# Side-chain changes in an antibody Fv against a Rib/alpha-like domain

The target was a Rib/alpha-like domain-containing protein from Bacilli.

Target sequence: TPNVEDETVDFGGKVDLTDNVTNLGDLPSGTTVTDVTKTPIDTTQPGDYTGTIEVTYPDGSKETIDVPVHVVDNR

Starting heavy and light chains, each numbered sequentially: VH: EVQLVESGGGLVQPGGSLRLSCAASGFTVSNAAISWVRQAPGKGLEWVASIYLKEGEIDYADSVKGRFTISADTSKNTAYLQMNSLRAEDTAVYYCARVKLSNRSFTLWGQGTLVTVSS VL: DIQMTQSPSSLSASVGDRVTITCRASQDIYGPLAWYQQKPGKAPKLLIYSASYLQSGVPSRFSGSGSGTDFTLTISSLQPEDFATYYCQQTLDTPWTFGQGTKVEIK

Computed backbone of the complex, before any changes:
Amino acid sequence: TPNVEDETVDFGGKVDLTDNVTNLGDLPSGTTVTDVTKTPIDTTQPGDYTGTIEVTYPDGSKETIDVPVHVVDNR
Amino acid sequence: EVQLVESGGGLVQPGGSLRLSCAASGFTVSNAAISWVRQAPGKGLEWVASIYLKEGEIDYADSVKGRFTISADTSKNTAYLQMNSLRAEDTAVYYCARVKLSNRSFTLWGQGTLVTVSS
Amino acid sequence: DIQMTQSPSSLSASVGDRVTITCRASQDIYGPLAWYQQKPGKAPKLLIYSASYLQSGVPSRFSGSGSGTDFTLTISSLQPEDFATYYCQQTLDTPWTFGQGTKVEIK
């Protein structure tokens, strides 16, 4: 089971959720993670958003996981 | 499984050149931002250069501009630091690190490779 | 360039002590600030990002605070494994400059 951490983004920062799976080393070898978020997150508007990742296992099975994204006002 | 491994350090004379490698495992260099950070013996950390291929972003510290070139080879999943016109003050352990894009902190570091510039 | 000055340069403390390390920026950096721990012969390890957010896998005895020019790393109850040198780094703009380091000795 993937463990996913929230993404906290500095004001104006870039969102890349592919490194938010904290237990990737415990998952089957060959597991990959892609960011499949449909609506781009505007990091110049502080607030809470949802991103989405897709985890692809070596057997070809897939699951999608929502990732909370927090844009902070720290400019 | 997710790691960075530096190589290519060694002893070189002033004015010489050396190429460092930073091999990535568990993620693709083409989608990541990579920095080089150095640490002179007994001293603190100094950022040297960064590359983010996806947006064509490359930056250098003033102390190395014109002498060092950061690059990446996506087919080898490896970033490089070409160091020319080396000086004694370039002597350091060189680390490569993955930059977390959302906060620009360095979340994953290699073990480091030692460069010694001396006559 | 933004210069980062840490205080103190070194300190000694006993297991269980509360330890506070400060970092001052030469100009307003707002909130983008990271703290790293480095043990001899090892690469640095990220502890805190964006001034106050704890990196995954880092013990909760570590905390960060501050904004603007003055920042603090606190170890609430020092443990033997916390013997290390600590660095702050501003993460606002290149060159991403580090403080000079604070060496923490147990005892």
């Amino acid at each position: 089971t993937p463990n996913v951490e929230d993404e906290t983004v500095d004001f104006g920062g870039k969102v890349d959720l592919t490194d938010n799976v904290t237990n990737l080393g415990d998952l089957p070898s060959g597991t990959t993670v892609t960011d499949v978020t449909k609506t781009p997150i505007d990091t110049t508007q502080p607030g809470d958003y949802t991103g989405t990742i897709e985890v692809t296992y070596p057997d070809g099975s897939k699951e999608t996981i929502d990732v909370p994204v927090h844009v902070v006002d720290n400019r | 499984e997710v790691q960075l491994v530096e190589s290519g350090g060694g002893l070189v004379q002033p004015g010489g050149s050396l190429r460092l490698s930073c091999a990535a495992s568990g993620f693709t260099v083409s989608n990541a931002a990579i920095s080089w950070v150095r640490q002179a013996p007994g001293k603190g950390l100094e950022w040297v250069a960064s590359i983010y291929l996806k947006e064509g972003e490359i930056d250098y510290a003033d102390s190395v501009k014109g002498r060092f070139t950061i690059s990446a080879d996506t087919s080898k999943n490896t970033a490089y630091l070409q160091m020319n016109s080396l000086r004694a003050e370039d002597t350091a352990v060189y680390y490569c690190a993955r930059v977390k894009l959302s906060n620009r902190s360095f979340t994953l570091w290699g073990q480091g490779t030692l460069v010694t510039v001396s006559s | 360039d933004i210069q980062m000055t840490q205080s103190p340069s070194s300190l000694s403390a006993s297991v269980g002590d509360r330890v506070t390390i400060t970092c001052r920026a030469s100009q307003d950096i707002y909130g983008p600030l990271a703290w790293y721990q480095q043990k001899p012969g090892k690469a640095p390890k990220l502890l805190i990002y964006s001034a106050s957010y704890l990196q995954s896998g880092v013990p909760s005895r570590f905390s960060g605070s501050g904004s603007g020019t003055d920042f603090t790393l606190t170890i609430s109850s020092l443990q033997p494994e916390d013997f290390a040198t600590y660095y702050c780094q501003q993460t606002l703009d290149t060159p991403w400059t580090f403080g000079q380091g604070t060496k923490v000795e147990i005892k």

All structures and effects on binding were computed predictions, not measurements.

Trial 1. The changes were heavy N103V in CDR-H3, light P32R in CDR-L1 and light Q55K in CDR-L2. Heavy Asn103 had grazed target Thr8 and Asp10, light Pro32 had grazed target Asp10 and Asn74, and light Gln55 had no lasting contact. Predicted binding improved. Heavy Val103 rested against target Thr8, light Arg32 lay against target Asp10 and hydrogen-bonded to the backbone of Phe11 and Asn74, and light Lys55 just reached target Glu5. Added positive charge probably suited this acidic surface, although no change was tested alone. All three entered the parent sequence.

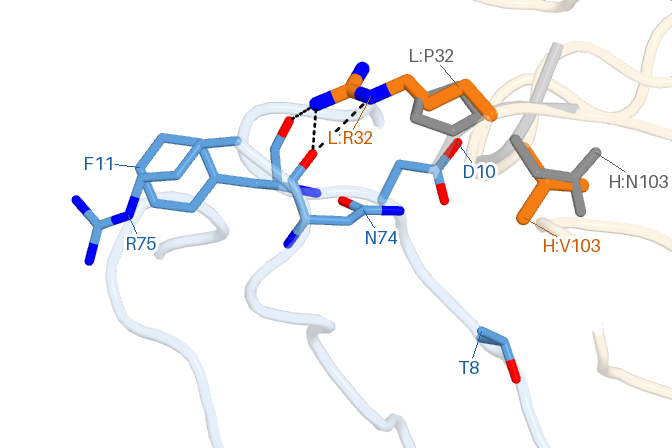
Light P32R and heavy N103V near target Thr8, Asp10, Phe11 and Asn74, with old side chains gray, new ones orange and target residues blue. Throughout, dashed lines are the polar contacts of just the one model drawn; some don't hold up in repeat predictions, and the text doesn't count them.

Trial 2. Light Y30F and Y53S replaced tyrosines that lay against target Arg75 and Thr8, respectively. This variant was predicted to underperform the parent sequence. Light Phe30 still met target Arg75, but light Ser53 made no lasting contact, and heavy Leu101 lost touch with target Lys14. Serine may have been too short to cover target Thr8. The parent sequence was kept.

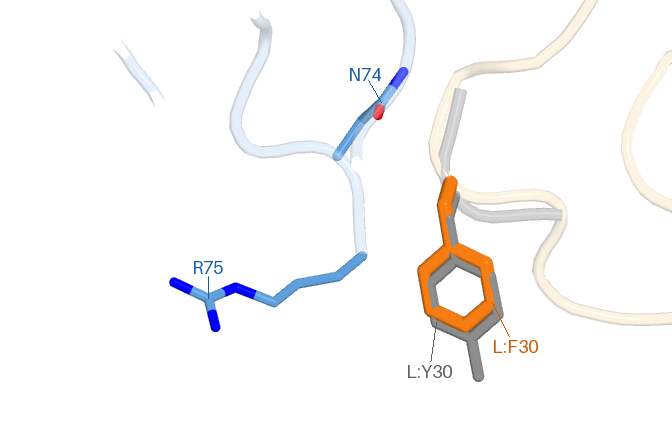
Light Y30F beside target Asn74 and Arg75.

Trial 3. Light R32K, Y53R and S56D were combined. Light Arg32 had engaged target Asp10, Phe11 and Asn74, light Tyr53 had covered target Thr8, and light Ser56 had brushed target Glu5 and Thr22. Predicted binding was greatly diminished, and the complex could not be modelled reliably. Lysine keeps arginine's charge but lacks its broad hydrogen-bonding group, and an aspartate near target Glu5 could be repelled. Either might have contributed, and the variant was discarded.

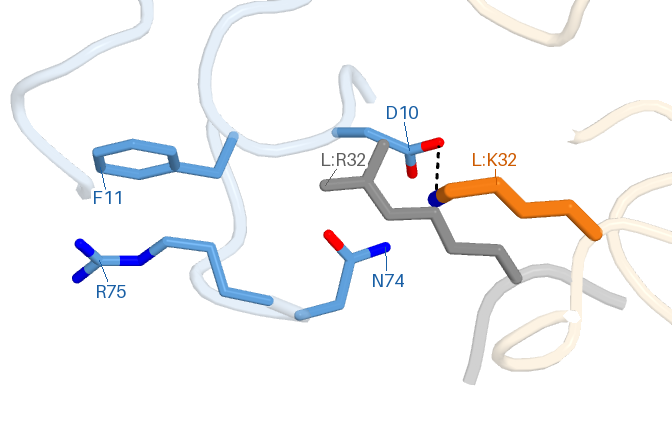
Light R32K near target Asp10, Phe11, Asn74 and Arg75.

Trial 4. Heavy K100R accompanied light Y49H and S56D. Heavy Lys100, in CDR-H3, had formed salt bridges with target Glu7 and Asp19 and hydrogen bonds with Asn20 and the Asp16 backbone. Light Tyr49, a framework residue, had leaned on target Thr8, and light Ser56 had skimmed target Glu5 and Thr22. The combination appeared highly detrimental to predicted binding and was dropped. No trustworthy arrangement emerged. Arginine's larger tip may have fitted the lysine site poorly, but light S56D had now appeared in two large setbacks and was also suspect.

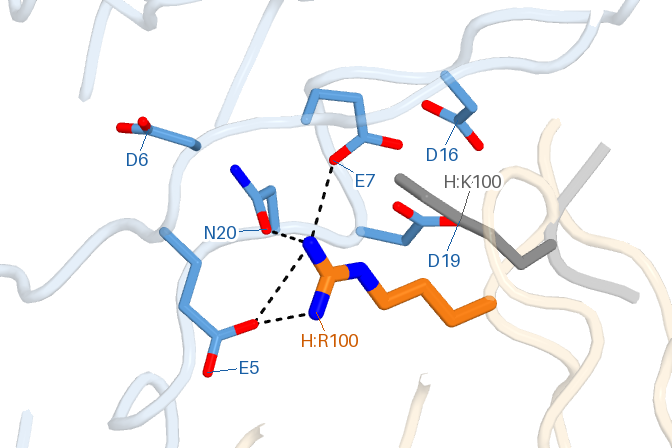
Heavy K100R among target Glu7, Asp16, Asp19 and Asn20.

Trial 5. Heavy K100Y and L101I altered adjacent CDR-H3 residues, the lysine that bridged target Glu7 and Asp19 and the leucine that lay along target Lys14. Modelled binding worsened sharply, and the position of the Fv became uncertain. Tyrosine could not supply a positive charge to the acidic cluster, a likely cause, although the branching of isoleucine might also have disturbed the loop. Neither change was retained.

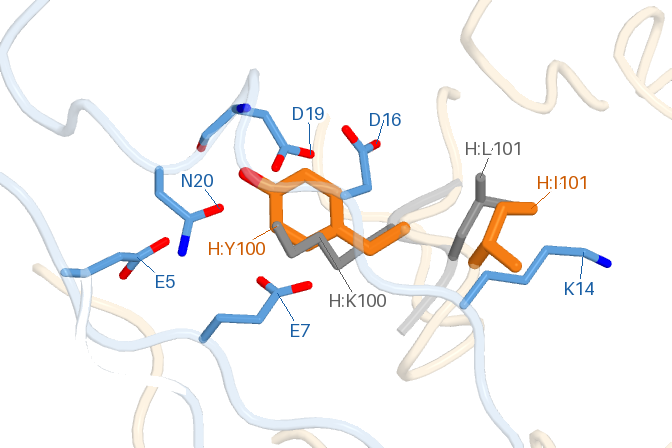
Heavy K100Y and L101I, laid onto the parent's pose, near target Glu7, Lys14, Asp16, Asp19 and Asn20.

Trial 6. The changes were heavy R98N, heavy S102E and light R32W. Heavy Arg98 had paired with target Asp16 and Asp19, and light Arg32 had met target Asp10, Phe11 and Asn74. Heavy Ser102 had touched target Val9 and hydrogen-bonded to Glu7 and the Thr8 backbone, while its own backbone bonded to those of target Asp10 and Lys14. The variant was expected to bind far less well than the parent sequence, which stayed in place. No dependable complex was obtained. Removing two positive charges and adding a negative one probably opposed the target's acidic surface.

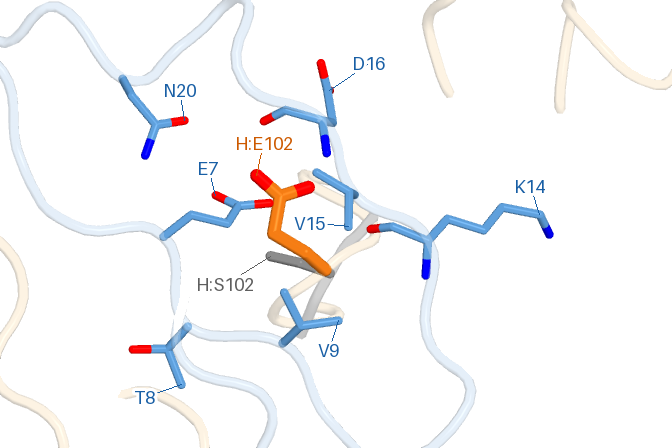
Heavy S102E, laid onto the parent's pose, near target Glu7, Thr8, Val9 and Lys14.

Trial 7. Heavy S102D and light Y49D placed aspartates where the serine had bonded to target Glu7 and the tyrosine had covered target Thr8. Computed binding was severely weakened, with no credible docking. Heavy Asp102 would have faced the like charge of target Glu7, and light Asp49 offered no ring to lay over Thr8, so either could have been responsible. Both were set aside.

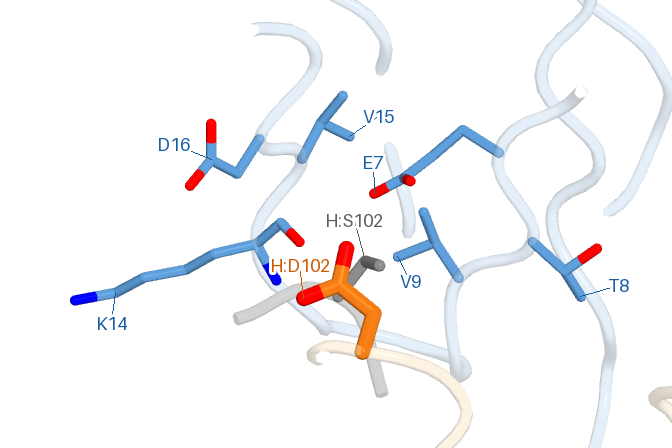
Heavy S102D near target Glu7, Thr8, Val9 and Lys14.

Trial 8. Heavy S105T changed a CDR-H3 residue with no lasting target contact, and light Y53R replaced a tyrosine resting on target Thr8. The pair appeared beneficial to predicted binding. Heavy Thr105 remained clear of the target, while light Arg53 preserved the Thr8 contact. Light Arg32 gained a salt bridge with target Asp10 and a further hydrogen bond to Asn74, as light Ser50 released Asp10. At light position 53, arginine plausibly combined reach with a favorable charge, though an indirect effect of heavy Thr105 was possible. Both joined the parent sequence, suggesting that light Y53R alone had not caused the setback in trial 3.

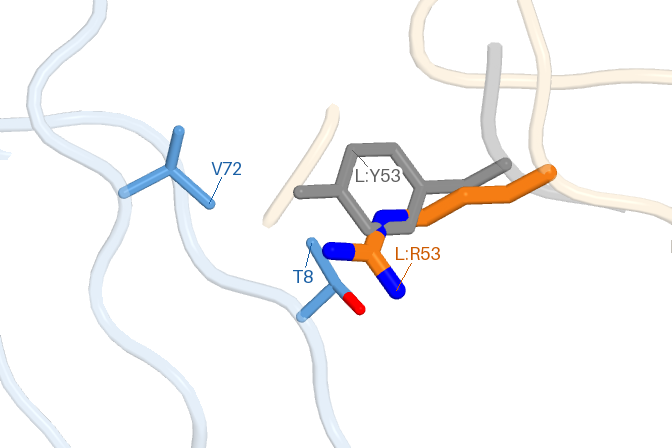
Light Y53R beside target Thr8 and Val72.

Trial 9. Heavy S102A removed the hydroxyl that bonded to target Glu7 and the Thr8 backbone, and light S56V replaced a serine at the fringe of target Glu5 and Thr22. Predicted binding worsened. Heavy Ala102 still touched target Glu7 and Val9 and kept its backbone bonds, and light Val56 settled against target Glu5. Alanine thus seemed to fit, and the lost hydroxyl bonds were the likeliest cost. The parent sequence was unchanged.

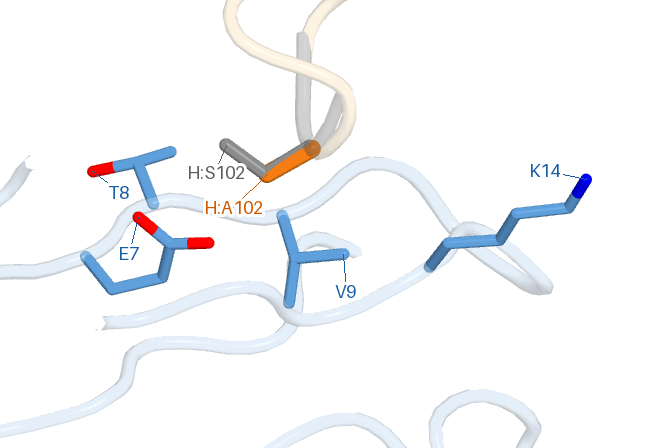
Heavy S102A among target Glu7, Thr8, Val9 and Lys14.

Trial 10. Light Y30L and Y49W replaced the tyrosines lying against target Arg75 and Thr8. In the prediction, this variant roughly matched the parent sequence. Both new side chains kept those contacts, suggesting that other sizeable hydrophobic groups could serve. Heavy Val103 and light Arg53 lost touch with target Thr8, however, and light Lys55 lost a salt bridge it had by then formed with target Glu5. The changes were not adopted.

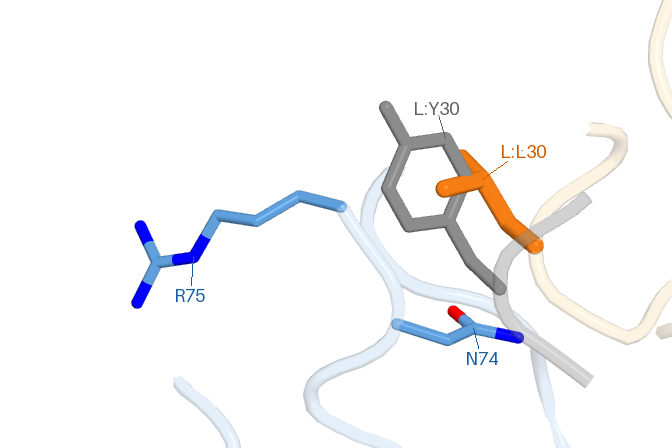
Light Y30L beside target Asn74 and Arg75.

Trial 11. Light Y30T and R32H altered CDR-L1, where the tyrosine had met target Arg75 and the arginine had held target Asp10 and Asn74. Predicted binding was much reduced. Light Thr30 touched target Asn74 instead of Arg75. Light His32 hydrogen-bonded to target Asp10 and the Asn74 backbone but made no salt bridge. Shorter and largely uncharged, histidine was probably a poor substitute, though the lost Arg75 contact may also have mattered. The variant was discarded.

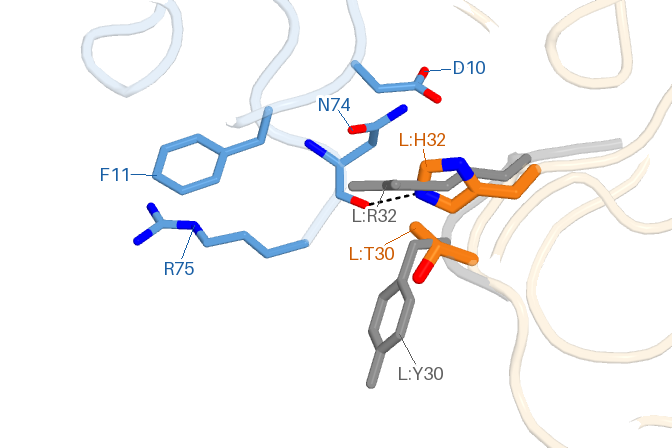
Light R32H and Y30T near target Asp10, Phe11, Asn74 and Arg75.

Trial 12. Heavy G26V changed a CDR-H1 glycine that grazed target Leu24, and heavy S102K replaced the serine nestled against target Glu7, Thr8 and Val9. Together they appeared very harmful to modelled binding and were not kept. The Fv could not be placed with any certainty. Lysine's charge might have suited target Glu7, but heavy position 102 lay close to the target backbone and probably had no room for it. The valine's share was unknown.

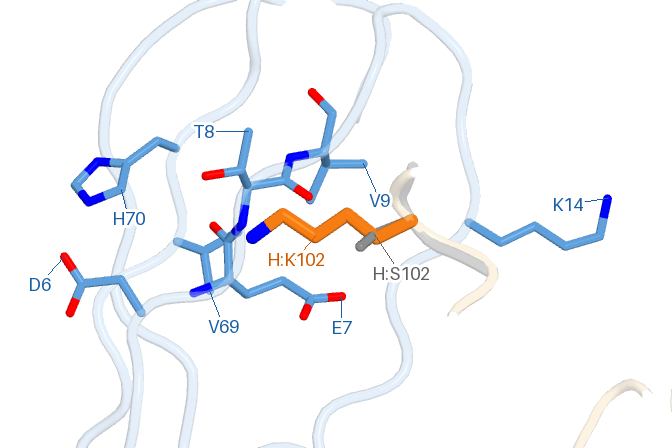
Heavy S102K, laid onto the parent's pose, near target Glu7, Thr8, Val9 and Lys14.

Trial 13. Light R32Y replaced the arginine bonded to target Asp10 and Asn74, and light S56I the serine bordering target Glu5 and Thr22. Predicted binding fell steeply. Both new residues lay against the same partners, but light Tyr32 made neither a salt bridge nor hydrogen bonds. Heavy Arg104 and light Ser50 took up target Asp10, and light Gly31 bonded to the Asn74 backbone. These contacts apparently did not make up for the arginine, and the parent sequence stood.

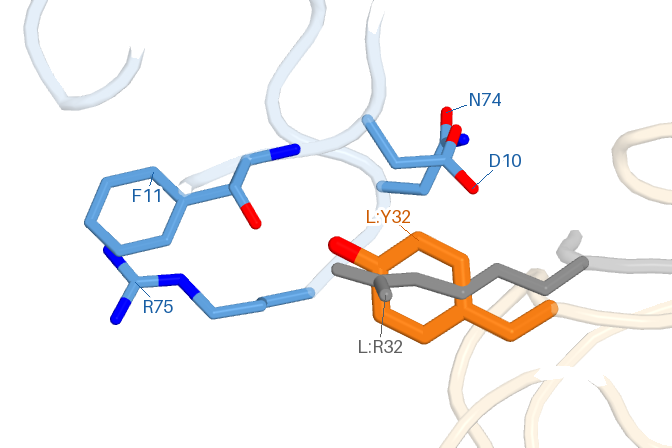
Light R32Y near target Asp10, Phe11, Asn74 and Arg75.

Trial 14. Light R32L and R53G removed the arginines that engaged target Asp10 and Asn74 and target Thr8, respectively. The variant was computed to bind less well than the parent sequence and was dropped. Light Leu32 made only nonpolar contact with target Asp10 and Arg75, and light Gly53 had no lasting contact. Heavy Arg104 came near the like charge of target Arg75, and light Lys55 lost its bridge to target Glu5. Weaker charge pairing was a likely cause, but the contacts did not explain why the decline was milder than in trials 11 and 13.

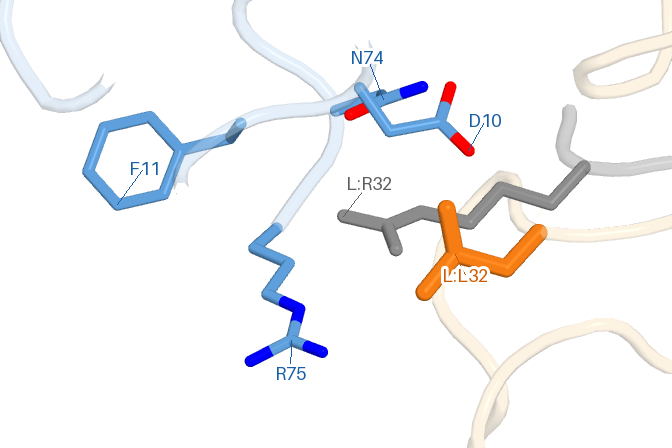
Light R32L near target Asp10, Phe11, Asn74 and Arg75.

Trial 15. Heavy G26W replaced the glycine that brushed target Leu24, and heavy R104N a CDR-H3 arginine with no lasting contact in the parent sequence. Predicted binding was enhanced. Heavy Trp26 spread across target Leu24 and Ser29, and heavy Asn104 lightly touched target Asp10. The large ring probably buried additional surface at the edge of the interface, although removing an unpaired arginine may also have helped. Both changes were carried forward.

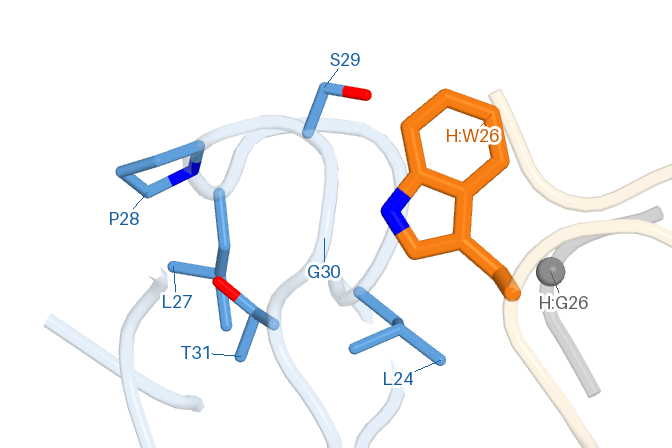
Heavy G26W beside target Leu24, Pro28 and Ser29.

Trial 16. Heavy S102R replaced the serine bonded to target Glu7 and Thr8, and light Y30I the tyrosine against target Arg75. The pair appeared strongly detrimental to computed binding, and no reliable complex was found. Light position 30 had accommodated leucine, so crowding by heavy Arg102 was the more plausible cause. The parent sequence was retained.

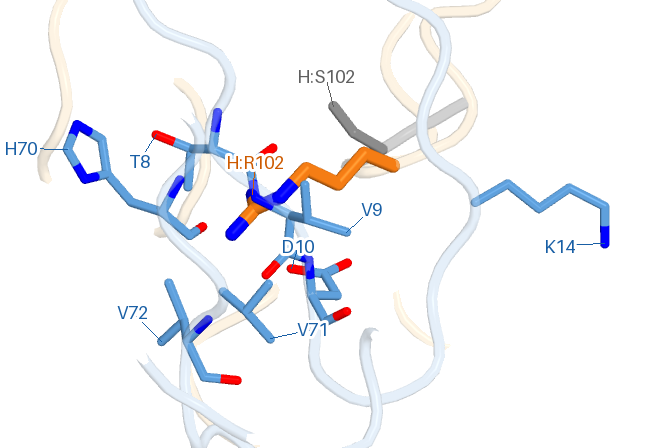
Heavy S102R, laid onto the parent's pose, near target Thr8, Val9, Asp10 and Lys14.

The best design was that of trial 15, predicted to bind far better than the start. It carried heavy G26W, N103V, R104N and S105T and light P32R, Y53R and Q55K.

Final sequences: VH: EVQLVESGGGLVQPGGSLRLSCAASWFTVSNAAISWVRQAPGKGLEWVASIYLKEGEIDYADSVKGRFTISADTSKNTAYLQMNSLRAEDTAVYYCARVKLSVNTFTLWGQGTLVTVSS VL: DIQMTQSPSSLSASVGDRVTITCRASQDIYGRLAWYQQKPGKAPKLLIYSASRLKSGVPSRFSGSGSGTDFTLTISSLQPEDFATYYCQQTLDTPWTFGQGTKVEIK

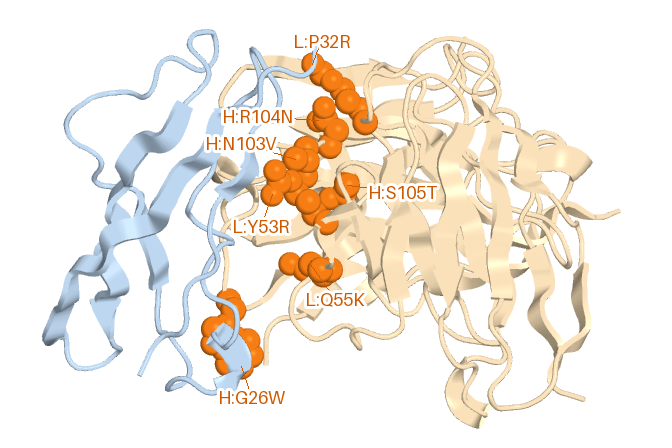
The whole final complex, with the target pale blue, the binder pale orange and side chains that differ from the start as orange spheres.

The predictions favored positive side chains placed against the target's acidic residues: heavy Arg98 at Asp16 and Asp19, heavy Lys100 at Glu7 and Asp19, light Arg32 at Asp10 and light Lys55 at Glu5. Target Lys14 called for the opposite charge, supplied by heavy Glu55 and Glu57, with heavy Tyr52 and Leu101 alongside. At the center, the small, hydrogen-bonding heavy Ser102 was preferred to every replacement tried.

The predictions also favored covering target Thr8 with heavy Val103, light Tyr49 and light Arg53, target Arg75 with a sizeable hydrophobic residue at light position 30, and target Leu24 with heavy Trp26. Because changes were always combined, these individual preferences remained inferences. The features to avoid were bulk or charge at heavy position 102, replacement of heavy Lys100 or light Arg32 even by another basic residue, very short side chains at light position 53, and new acidic groups facing the target's own.